An arginine sits midway along a loop of the target, a thioesterase domain-containing protein from an unclassified Clostridium, with a methionine on one side and a proline on the other. The binder is an antibody Fv that meets this loop and the neighbouring strands. Structures and binding outcomes alike are computer predictions, not measurements.

Target: MEFERGINYYELDGMNVVHHSNYIRYMEEARIYLLDKMGLPYKKIEDNGIMIPVLEVNYKYKYPAKFGDIIVVKVDISEFDGIKLGMKYEIRNKETGKVLGIGETKHCFTNSNMRPISLKKVNKEFYDIFEKYAK

Starting Fv, numbered sequentially along each chain: VH: EVQLVESGGGLVQPGGSLRLSCAASGFDIDWAAMHWVRQAPGKGLEWVASIVAILRFQSYADSVKGRFTISADTSKNTAYLQMNSLRAEDTAVYYCAREADPDDEEIEGGGDVLLYWGQGTLVTVSS VL: DIQMTQSPSSLSASVGDRVTITCRASQSIGDSLAWYQQKPGKAPKLLIYSADDLHSGVPSRFSGSRSGTDFTLTISSLQPEDFATYYCQQDYNVHFTFGQGTKVEIK

Computed backbone of the complex, before any changes:
């Protein structure tokens, strides 16, 4: 799944490149986009009493983005068993094709009390959708 | 199989400190919801604290908040209850307990139930 | 915190009797209620979860029910091994609370 966005001027650091922290936000935007395309926006998941907290974020910086760039974030589910959820990301410049970085995030499913749950036991419909997209 | 073994109970004076341990085996404590539940002599059960270590999420009963700290050492697969500023009303048997696993086949649907319990350790706060 | 009011505090019964124990929540908790059995000198043991789901290995003479914020544990025909103290417990929020217990004694 691919997500596109332009770089905003306020996202730059003092060296006129994208501040290193914003790449984490771009991964989040791509994750939200993927969930929306799956028919499982965060709001729908949360309205059903399910949370997906972030446990770990990893990102490797390869080349900076700058104002005026359009980036493409490739996002895929890399791990899913109904309790754990892993996502992988590749960010590249749209025009040049240059890889800007590689990332991953790790999550689990919880109830509203921050207890890990089995999505398969709690909501089989959501489980089946995630399983389909994890292929 | 799941086993929970409490230790560290004993006699302590009011205002003193004590650390309880709950050694766990048969599962990874990092992913578990671990609890301390106490029972004063001849009285009912009182929930004290919980931790979900992987989420770095702790909760405390109002009666112990600010005095007790629950923690976990995942390298030792052990949960702890650090008890400070102890009072006579803290005298109880302290149980370590674990919630059912999210994928436990014997628990249908969702529910944060205390499925596994240790033998308990006695804490006596007396002059 | 959600208060759980359990009644009676104790009761005397004979083998074969039908026993009911009630628990009232101070607010709506849905089906987020468990029942435990505790014998002297032992840790509690789960009987019922989610208000009416019987835990594996628990005899079918135990049952649970809910009406609004009122919850009932029923033992349809009391057996010698059922003389114990019973606790309800809400798991609706992170601050678990127990009822004060009901001691079931032999008459």
């Amino acid at each position: 799944m691919e997500f596109e966005r332009g770089i905003n001027y306020y996202e730059l650091d003092g060296m006129n490149v994208v501040h290193h922290s914003n790449y984490i936000r771009y991964m989040e935007e791509a994750r939200i986009y993927l969930l929306d395309k799956m028919g499982l926006p965060y709001k729908k998941i949360e309205d059903n009493g399910i949370m997906i907290p972030v446990l770990e974020v990893n990102y490797k910086y390869k080349y900076p983005a700058k104002f005026g760039d359009i980036i493409v974030v490739k996002v895929d589910i890399s791990e899913f068993d109904g309790i754990k959820l892993g996502m992988k990301y590749e960010i590249r410049n749209k025009e040049t094709g240059k890889v800007l970085g590689i990332g991953e995030t790790k999550h689990c499913f919880t109830n509203s009390n921050m207890r890990p749950i089995s999505l398969k036991k709690v909501n089989k419909e959501f489980y089946d959708i995630f399983e389909k997209y994890a292929k | 199989e799941v086993q929970l073994v409490e230790s560290g109970g004993g006699l302590v004076q009011p205002g003193g400190s004590l650390r309880l341990s709950c050694a766990a085996s048969g599962f990874d404590i990092d992913w578990a919801a671990m609890h301390w539940v106490r029972q004063a002599p001849g009285k009912g059960l009182e929930w004290v604290a919980s931790i979900v270590a992987i989420l770095r999420f702790q909760s405390y009963a109002d009666s112990v908040k600010g005095r007790f700290t629950i923690s976990a050492d995942t390298s030792k697969n052990t949960a702890y209850l650090q008890m400070n500023s102890l009072r006579a009303e803290d005298t109880a048997v302290y149980y370590c307990a674990r919630e059912a696993d999210p994928d436990d086949e014997e628990i249908e649907g969702g529910g944060d139930v205390l499925l596994y319990w240790g033998q308990g350790t006695l804490v006596t706060v007396s002059s | 915190d959600i208060q759980m009011t359990q009644s009676p505090s104790s009761l005397s019964a004979s083998v074969g009797d039908r026993v009911t124990i009630t628990c009232r929540a101070s607010q709506s908790i849905g089906d987020s209620l468990a029942w435990y059995q505790q014998k002297p000198g032992k840790a509690p043991k789960l009987l019922i979860y989610s208000a009416d789901d019987l835990h594996s290995g628990v005899p079918s003479r135990f049952s649970g029910s809910r009406s609004g914020t009122d919850f009932t544990l029923t033992i349809s025909s009391l057996q010698p091994e059922d003389f114990a103290t019973y606790y309800c417990q809400q798991d609706y929020n992170v601050h678990f609370t127990f009822g004060q217990g009901t001691k079931v004694e032999i008459k």

The first mutant combines heavy-chain W to Y at position 31 and I to T at 107 with light-chain Y to F at 92. W31 lies against target L55, K84, C108 and P116, while I107 and Y92 make backbone hydrogen bonds to target K121 and N113, respectively. These substitutions seem to hurt predicted binding badly, and no reliable pose emerges. Backbone bonds depend less on side-chain identity, so I suspect the loss of the broad indole, though it is not tested alone.

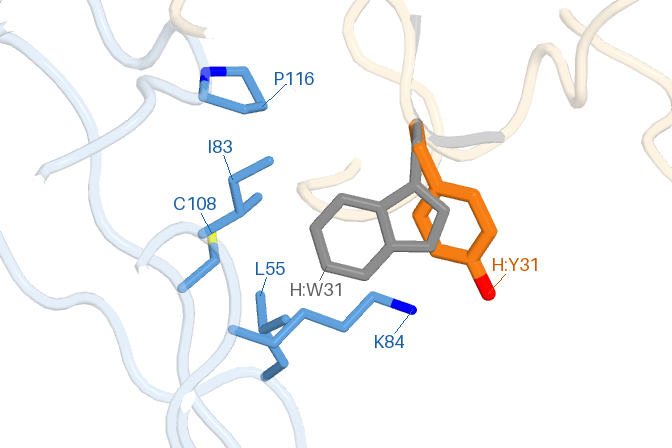
Heavy-chain W to Y at 31, overlaid on the parent pose near target L55, K84, C108 and P116, with the old side chain gray, the new orange and the target blue. Throughout, dashed lines are the polar contacts of just the one model drawn; the text counts only contacts that most of the models share.

Next come heavy-chain A to P at position 100 and light-chain D to N at 53, where neither original residue has a steady target contact. Introducing them is predicted to raise binding, and this becomes the parent sequence. The new residues make no steady contact either. Proline may stiffen CDR-H3, but the contacts do not explain the gain.

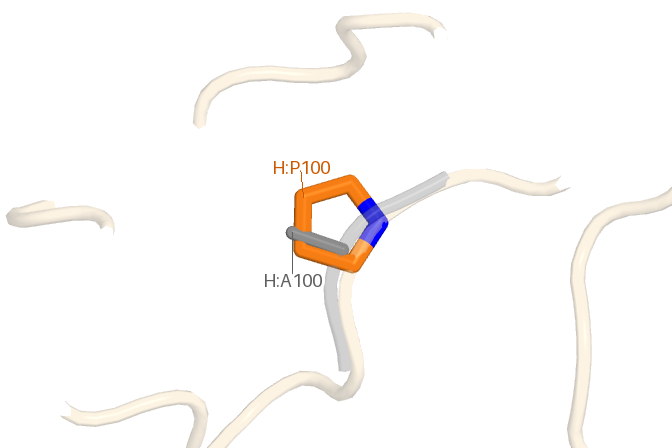
Heavy-chain A to P at 100, with no target residue near enough to draw.

In the heavy chain, we now change F to L at position 57, D to W at 104 and G to E at 109. F57 rests on target M114, and the other two make backbone hydrogen bonds to target K121. Relative to the parent sequence, this is a poorer predicted binder. L57 still meets M114 and W104 finds target V122, but positions 104 and 109 lose their K121 bonds, as does heavy-chain P102. The CDR-H3 backbone probably no longer fits around that lysine.

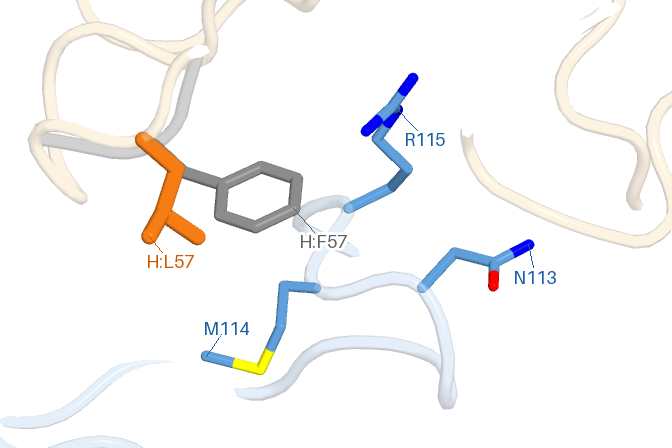
Heavy-chain F to L at 57, beside target N113, M114 and R115.

Heavy-chain P to M at position 102 comes with light-chain N to S at 93 and V to Y at 94. P102 nestles against target I83, P116, I117 and S118 and bonds to K121 through the backbone; N93 grazes target N113, and V94 leans on it. For predicted binding, the combination is detrimental. M102 keeps the proline's contacts, but both light-chain positions let go of N113, and heavy-chain D104 loses its K121 bond. A looser loop or weaker light-chain support could be responsible.

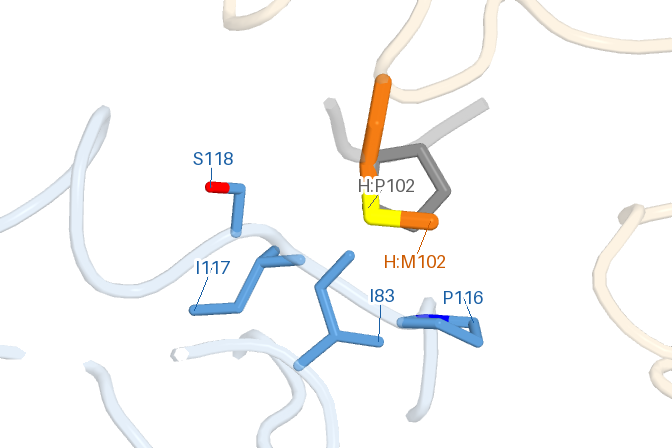
Heavy-chain P to M at 102, among target I83, P116, I117 and S118.

Another mutant changes heavy-chain W to Q at position 31, H to T at 35 and S to E at 50. W31 covers the patch around target C108, while H35 and S50 just reach target R115. Binding seems to suffer greatly in the prediction. E50 gains a salt bridge to R115, but T35 loses touch and Q31 only skims target I83, K84 and P116. The new charge pair apparently cannot make up for the lost packing.

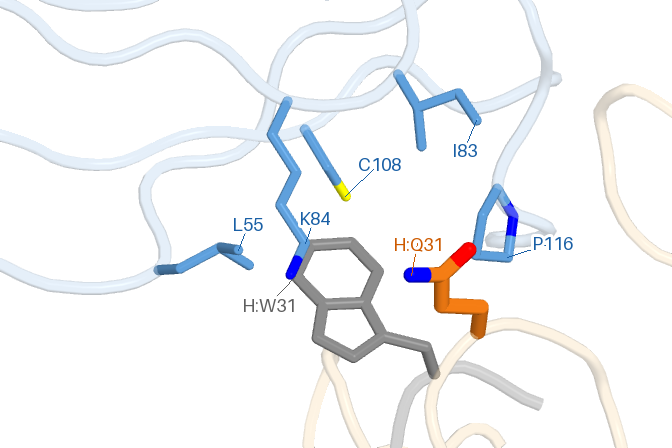
Heavy-chain W to Q at 31, near target L55, I83, K84, C108 and P116.

Now take heavy-chain I to V at position 54 and D to E at 103, plus light-chain D to Y at 91. The old residues touch target L55, I83 and, faintly, N113, in that order. Introducing these is expected to raise binding, and they pass into the parent sequence. E103 and Y91 keep the same partners, V54 touches more lightly, and heavy-chain W31 trades target L55 for I83. Heavy-chain I107 also loses its bond to target K121, so the contacts offer no clear explanation.

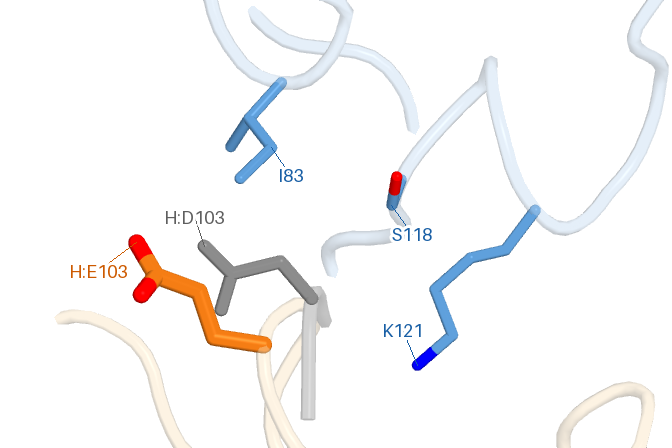
Heavy-chain D to E at 103, near target I83, S118 and K121.

Heavy-chain A to S at position 33 and F to W at 57 are tried with light-chain F to I at 96. A33 sits against target R115, F57 against target M114, and F96 brushes R115. The mutant is a far poorer predicted binder than the parent sequence. W57 keeps M114 and I96 still brushes R115, but S33 has only glancing contacts, and heavy-chain L55 comes off target P116. The larger ring may displace its neighbours, though the other substitutions could contribute.

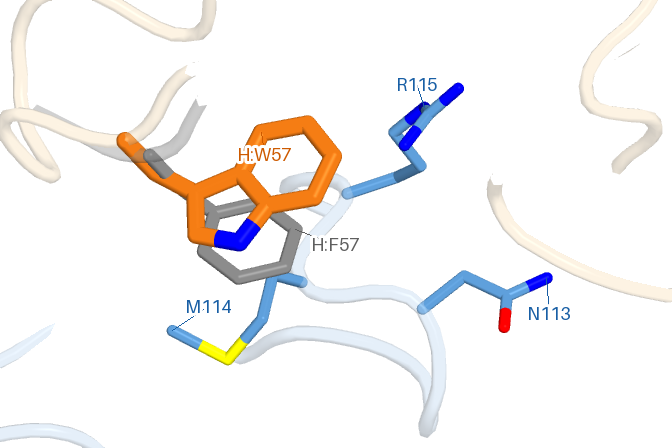
Heavy-chain F to W at 57, beside target N113, M114 and R115.

Heavy-chain L to F at position 55 and D to G at 104 accompany light-chain F to E at 96. The leucine fits among target P53, L55, C108, M114 and P116; D104 has its backbone bond to target K121, and F96 lies at the edge of target R115. The predicted effect is strongly detrimental. Yet F55 adds target T110, G104 keeps the bond and E96 forms a salt bridge with R115. Crowding by the phenyl ring, or the cost of burying a carboxylate, may outweigh those additions.

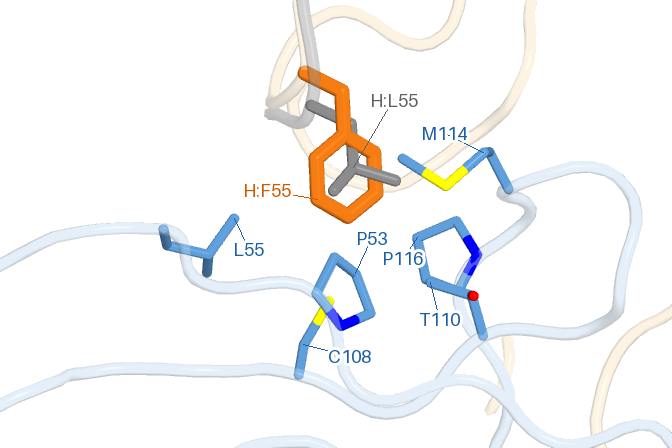
Heavy-chain L to F at 55, among target P53, L55, C108, T110, M114 and P116.

The next pair is heavy-chain F to Y at position 57, on target M114, and light-chain H to L at 55, which has no steady contact. These seem not to matter for predicted binding, and the parent sequence stays. Y57 still rests on M114, although heavy-chain E103 slips off target I83. Methionine packs well against aromatic rings, and the added hydroxyl appears to be tolerated.

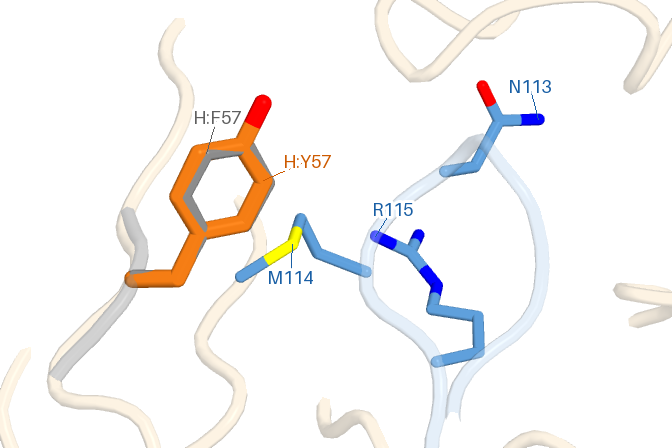
Heavy-chain F to Y at 57, beside target N113, M114 and R115.

Heavy-chain V to T at position 52 and L to A at 55 join light-chain N to L at 93. V52 touches target P116, the leucine fills the adjoining hydrophobic patch, and N93 grazes target N113. Introducing them is predicted to lower binding sharply, leaving no trustworthy pose. A polar threonine and a short alanine plausibly strip CDR-H2 of much of its nonpolar grip.

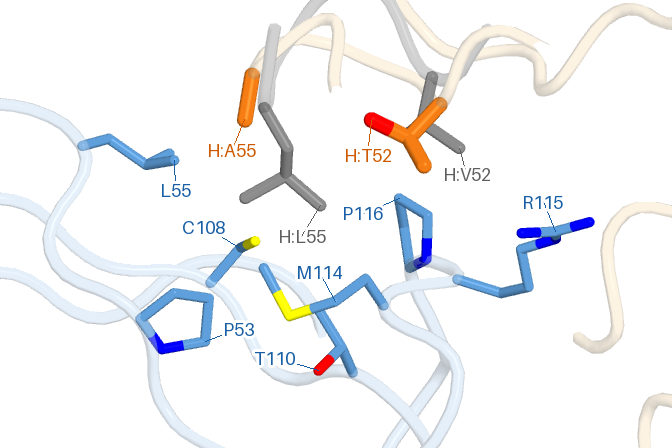
Heavy-chain L to A at 55 and V to T at 52, overlaid on the parent pose near target P53, L55, M114 and P116.

Then come heavy-chain S to E at position 50, F to L at 57 and E to P at 99. S50 is marginally in touch with target R115, F57 lies on target M114, and E99 forms a salt bridge with R115. Against the parent sequence, this makes a poorer predicted binder. P99 loses contact, L57 keeps M114, and heavy-chain E50 and D112 now pair with R115. Meanwhile heavy-chain W31 and L55 both leave target P116, suggesting that holding the arginine differently disturbs the packing next door.

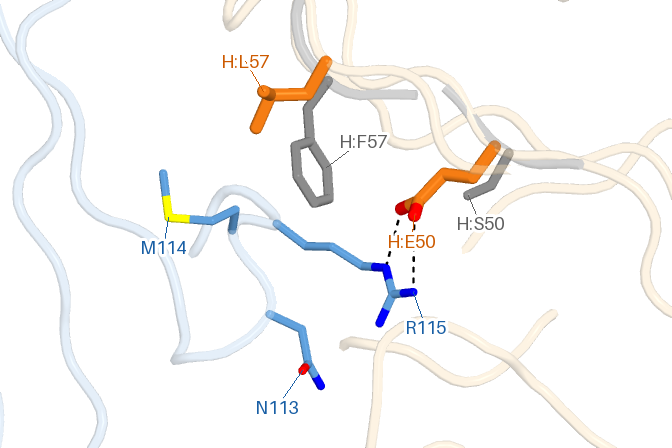
Heavy-chain F to L at 57 and S to E at 50, near target N113, M114 and R115.

Heavy-chain P to R at position 102 and E to R at 103 go in with light-chain Y to N at 91. P102 contacts target I83, P116 through S118 and K121; E103 touches I83, and Y91 skims target N113. For binding, the set is computed to be detrimental. R103 takes up P116, I117 and the K121 bond, N91 loses contact, and R102 lands close to target R115. Repulsion between like charges is a likely contributor.

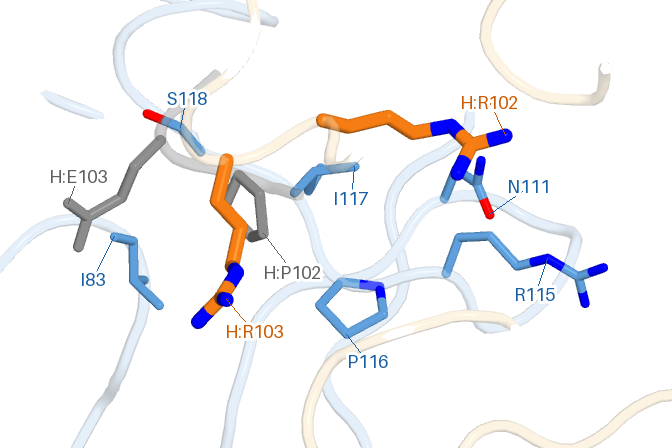
Heavy-chain P to R at 102 and E to R at 103, near target I83, R115, P116 and I117.

Heavy-chain L to F at position 55 returns, now with heavy-chain P to T at 102. The original residues both press on target P116, from CDR-H2 and CDR-H3 respectively. The pair seems to do severe harm to predicted binding, and the model cannot settle on a pose. Both mutants carrying F55 fare very poorly, consistent with a leucine-sized space, though neither isolates it.

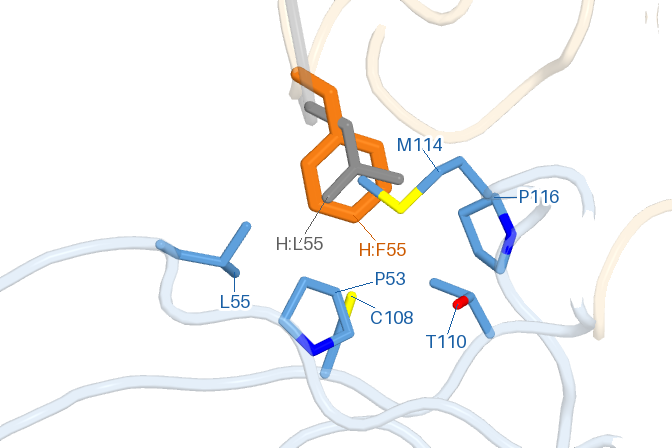
Heavy-chain L to F at 55, among target P53, L55, C108, M114 and P116.

Next are heavy-chain A to S at position 33 and E to A at 99, with light-chain Y to G at 91. A33 and E99 both engage target R115, and Y91 lightly touches target N113. Introducing these is expected to lower binding. A99 loses the salt bridge, while S33 hydrogen-bonds to R115, heavy-chain D112 pairs with its charge, and G91 makes a backbone bond to N113. As in the other mutant lacking E99, heavy-chain L55 leaves target P116, so I infer that this glutamate helps position the target loop.

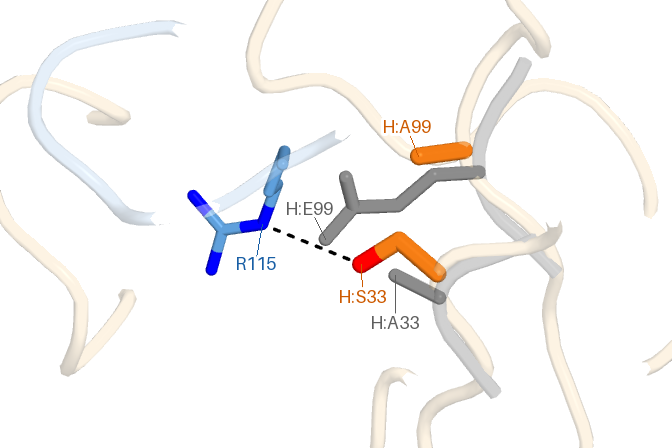
Heavy-chain A to S at 33 and E to A at 99, around target R115.

Heavy-chain F to L at position 57 is now paired with heavy-chain P to I at 102, replacing the ring on target M114 and the proline against target I83 and P116 through S118. The result is a poorer predicted binder than the parent sequence. L57 keeps M114, but I102 and heavy-chain L55 both lose P116, and heavy-chain W31 and E103 lose I83. Hydrophobicity alone seems insufficient here; shape probably matters too.

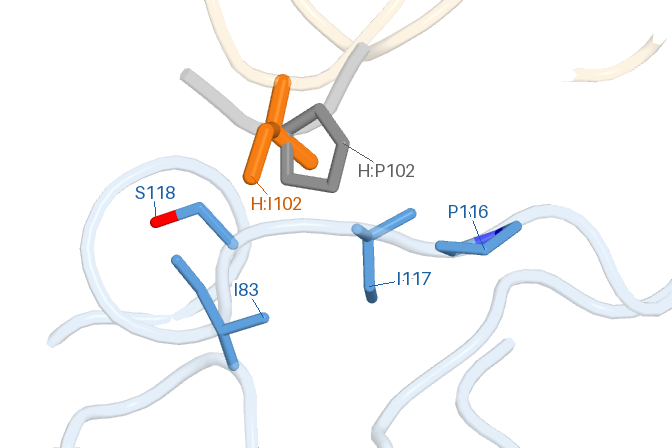
Heavy-chain P to I at 102, among target I83, P116, I117 and S118.

Heavy-chain E to Q at position 103 comes with light-chain Y to V at 92. E103 lies against target I83, and Y92 makes a backbone bond to target N113. For predicted binding, the pair is neutral, and the parent sequence is kept. Q103 only brushes I83 and target K121, while V92 preserves the bond. Neither the charge at 103 nor the ring at 92 appears essential.

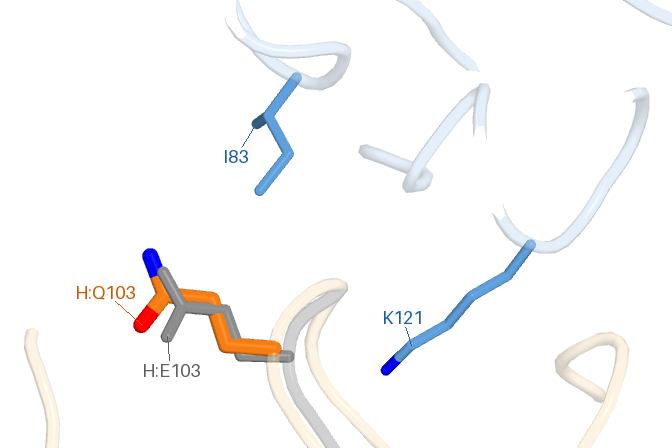
Heavy-chain E to Q at 103, near target I83 and K121.

Heavy-chain G to S at position 110 and G to A at 111 are combined with light-chain N to T at 93. Neither glycine has a steady contact, and N93 grazes target N113. These seem to help predicted binding, and are carried forward. S110 hydrogen-bonds to target N111, A111 has no steady partner, and T93 still grazes N113. Heavy-chain I107 and G109 gain backbone bonds to target K121 as heavy-chain P102 gives up its own. Replacing flexible glycines may settle CDR-H3, although the credit cannot be divided.

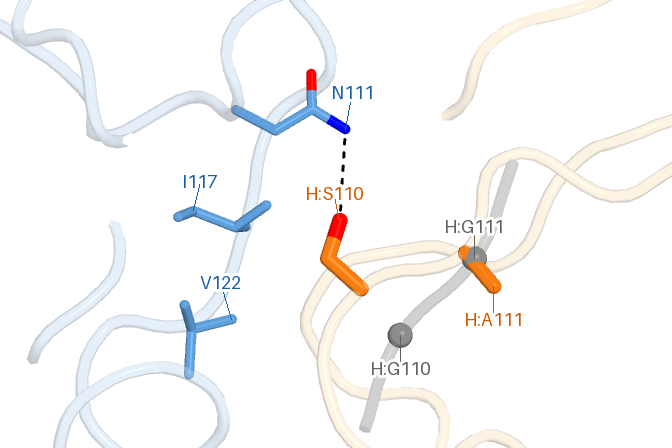
Heavy-chain G to S at 110 and G to A at 111, near target N111, I117 and V122.

That mutant is the best overall, with a confidently modelled interface and far better predicted binding than the start. It carries heavy-chain V54, P100, E103, S110 and A111, and light-chain N53, Y91 and T93.

Its sequence: VH: EVQLVESGGGLVQPGGSLRLSCAASGFDIDWAAMHWVRQAPGKGLEWVASIVAVLRFQSYADSVKGRFTISADTSKNTAYLQMNSLRAEDTAVYYCAREPDPEDEEIEGSADVLLYWGQGTLVTVSS VL: DIQMTQSPSSLSASVGDRVTITCRASQSIGDSLAWYQQKPGKAPKLLIYSADNLHSGVPSRFSGSRSGTDFTLTISSLQPEDFATYYCQQYYTVHFTFGQGTKVEIK

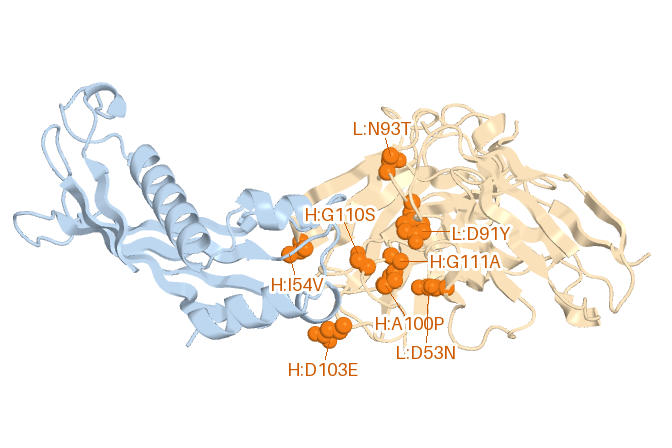
The final complex, target pale blue and binder pale orange, with side chains that differ from the start as orange spheres.

With the caveat that substitutions always come in groups, the predictions favor close nonpolar packing around target P116: a broad tryptophan at heavy-chain 31, valine at 52, leucine at 55 and proline at 102. Target M114 suits phenylalanine or tyrosine at heavy-chain 57. Target R115 is best met by glutamate at heavy-chain 99, with a small alanine at 33. Target K121 and N113 take backbone hydrogen bonds from CDR-H3 and CDR-L3, respectively, and target N111 takes polar partners at heavy-chain 110 and 112.

The predicted gains come from the margins of this core, including changes that may restrain CDR-H3. The predictions argue against resizing the core hydrophobic side chains, bringing positive charge near target R115, or giving up existing packing for another salt bridge to it.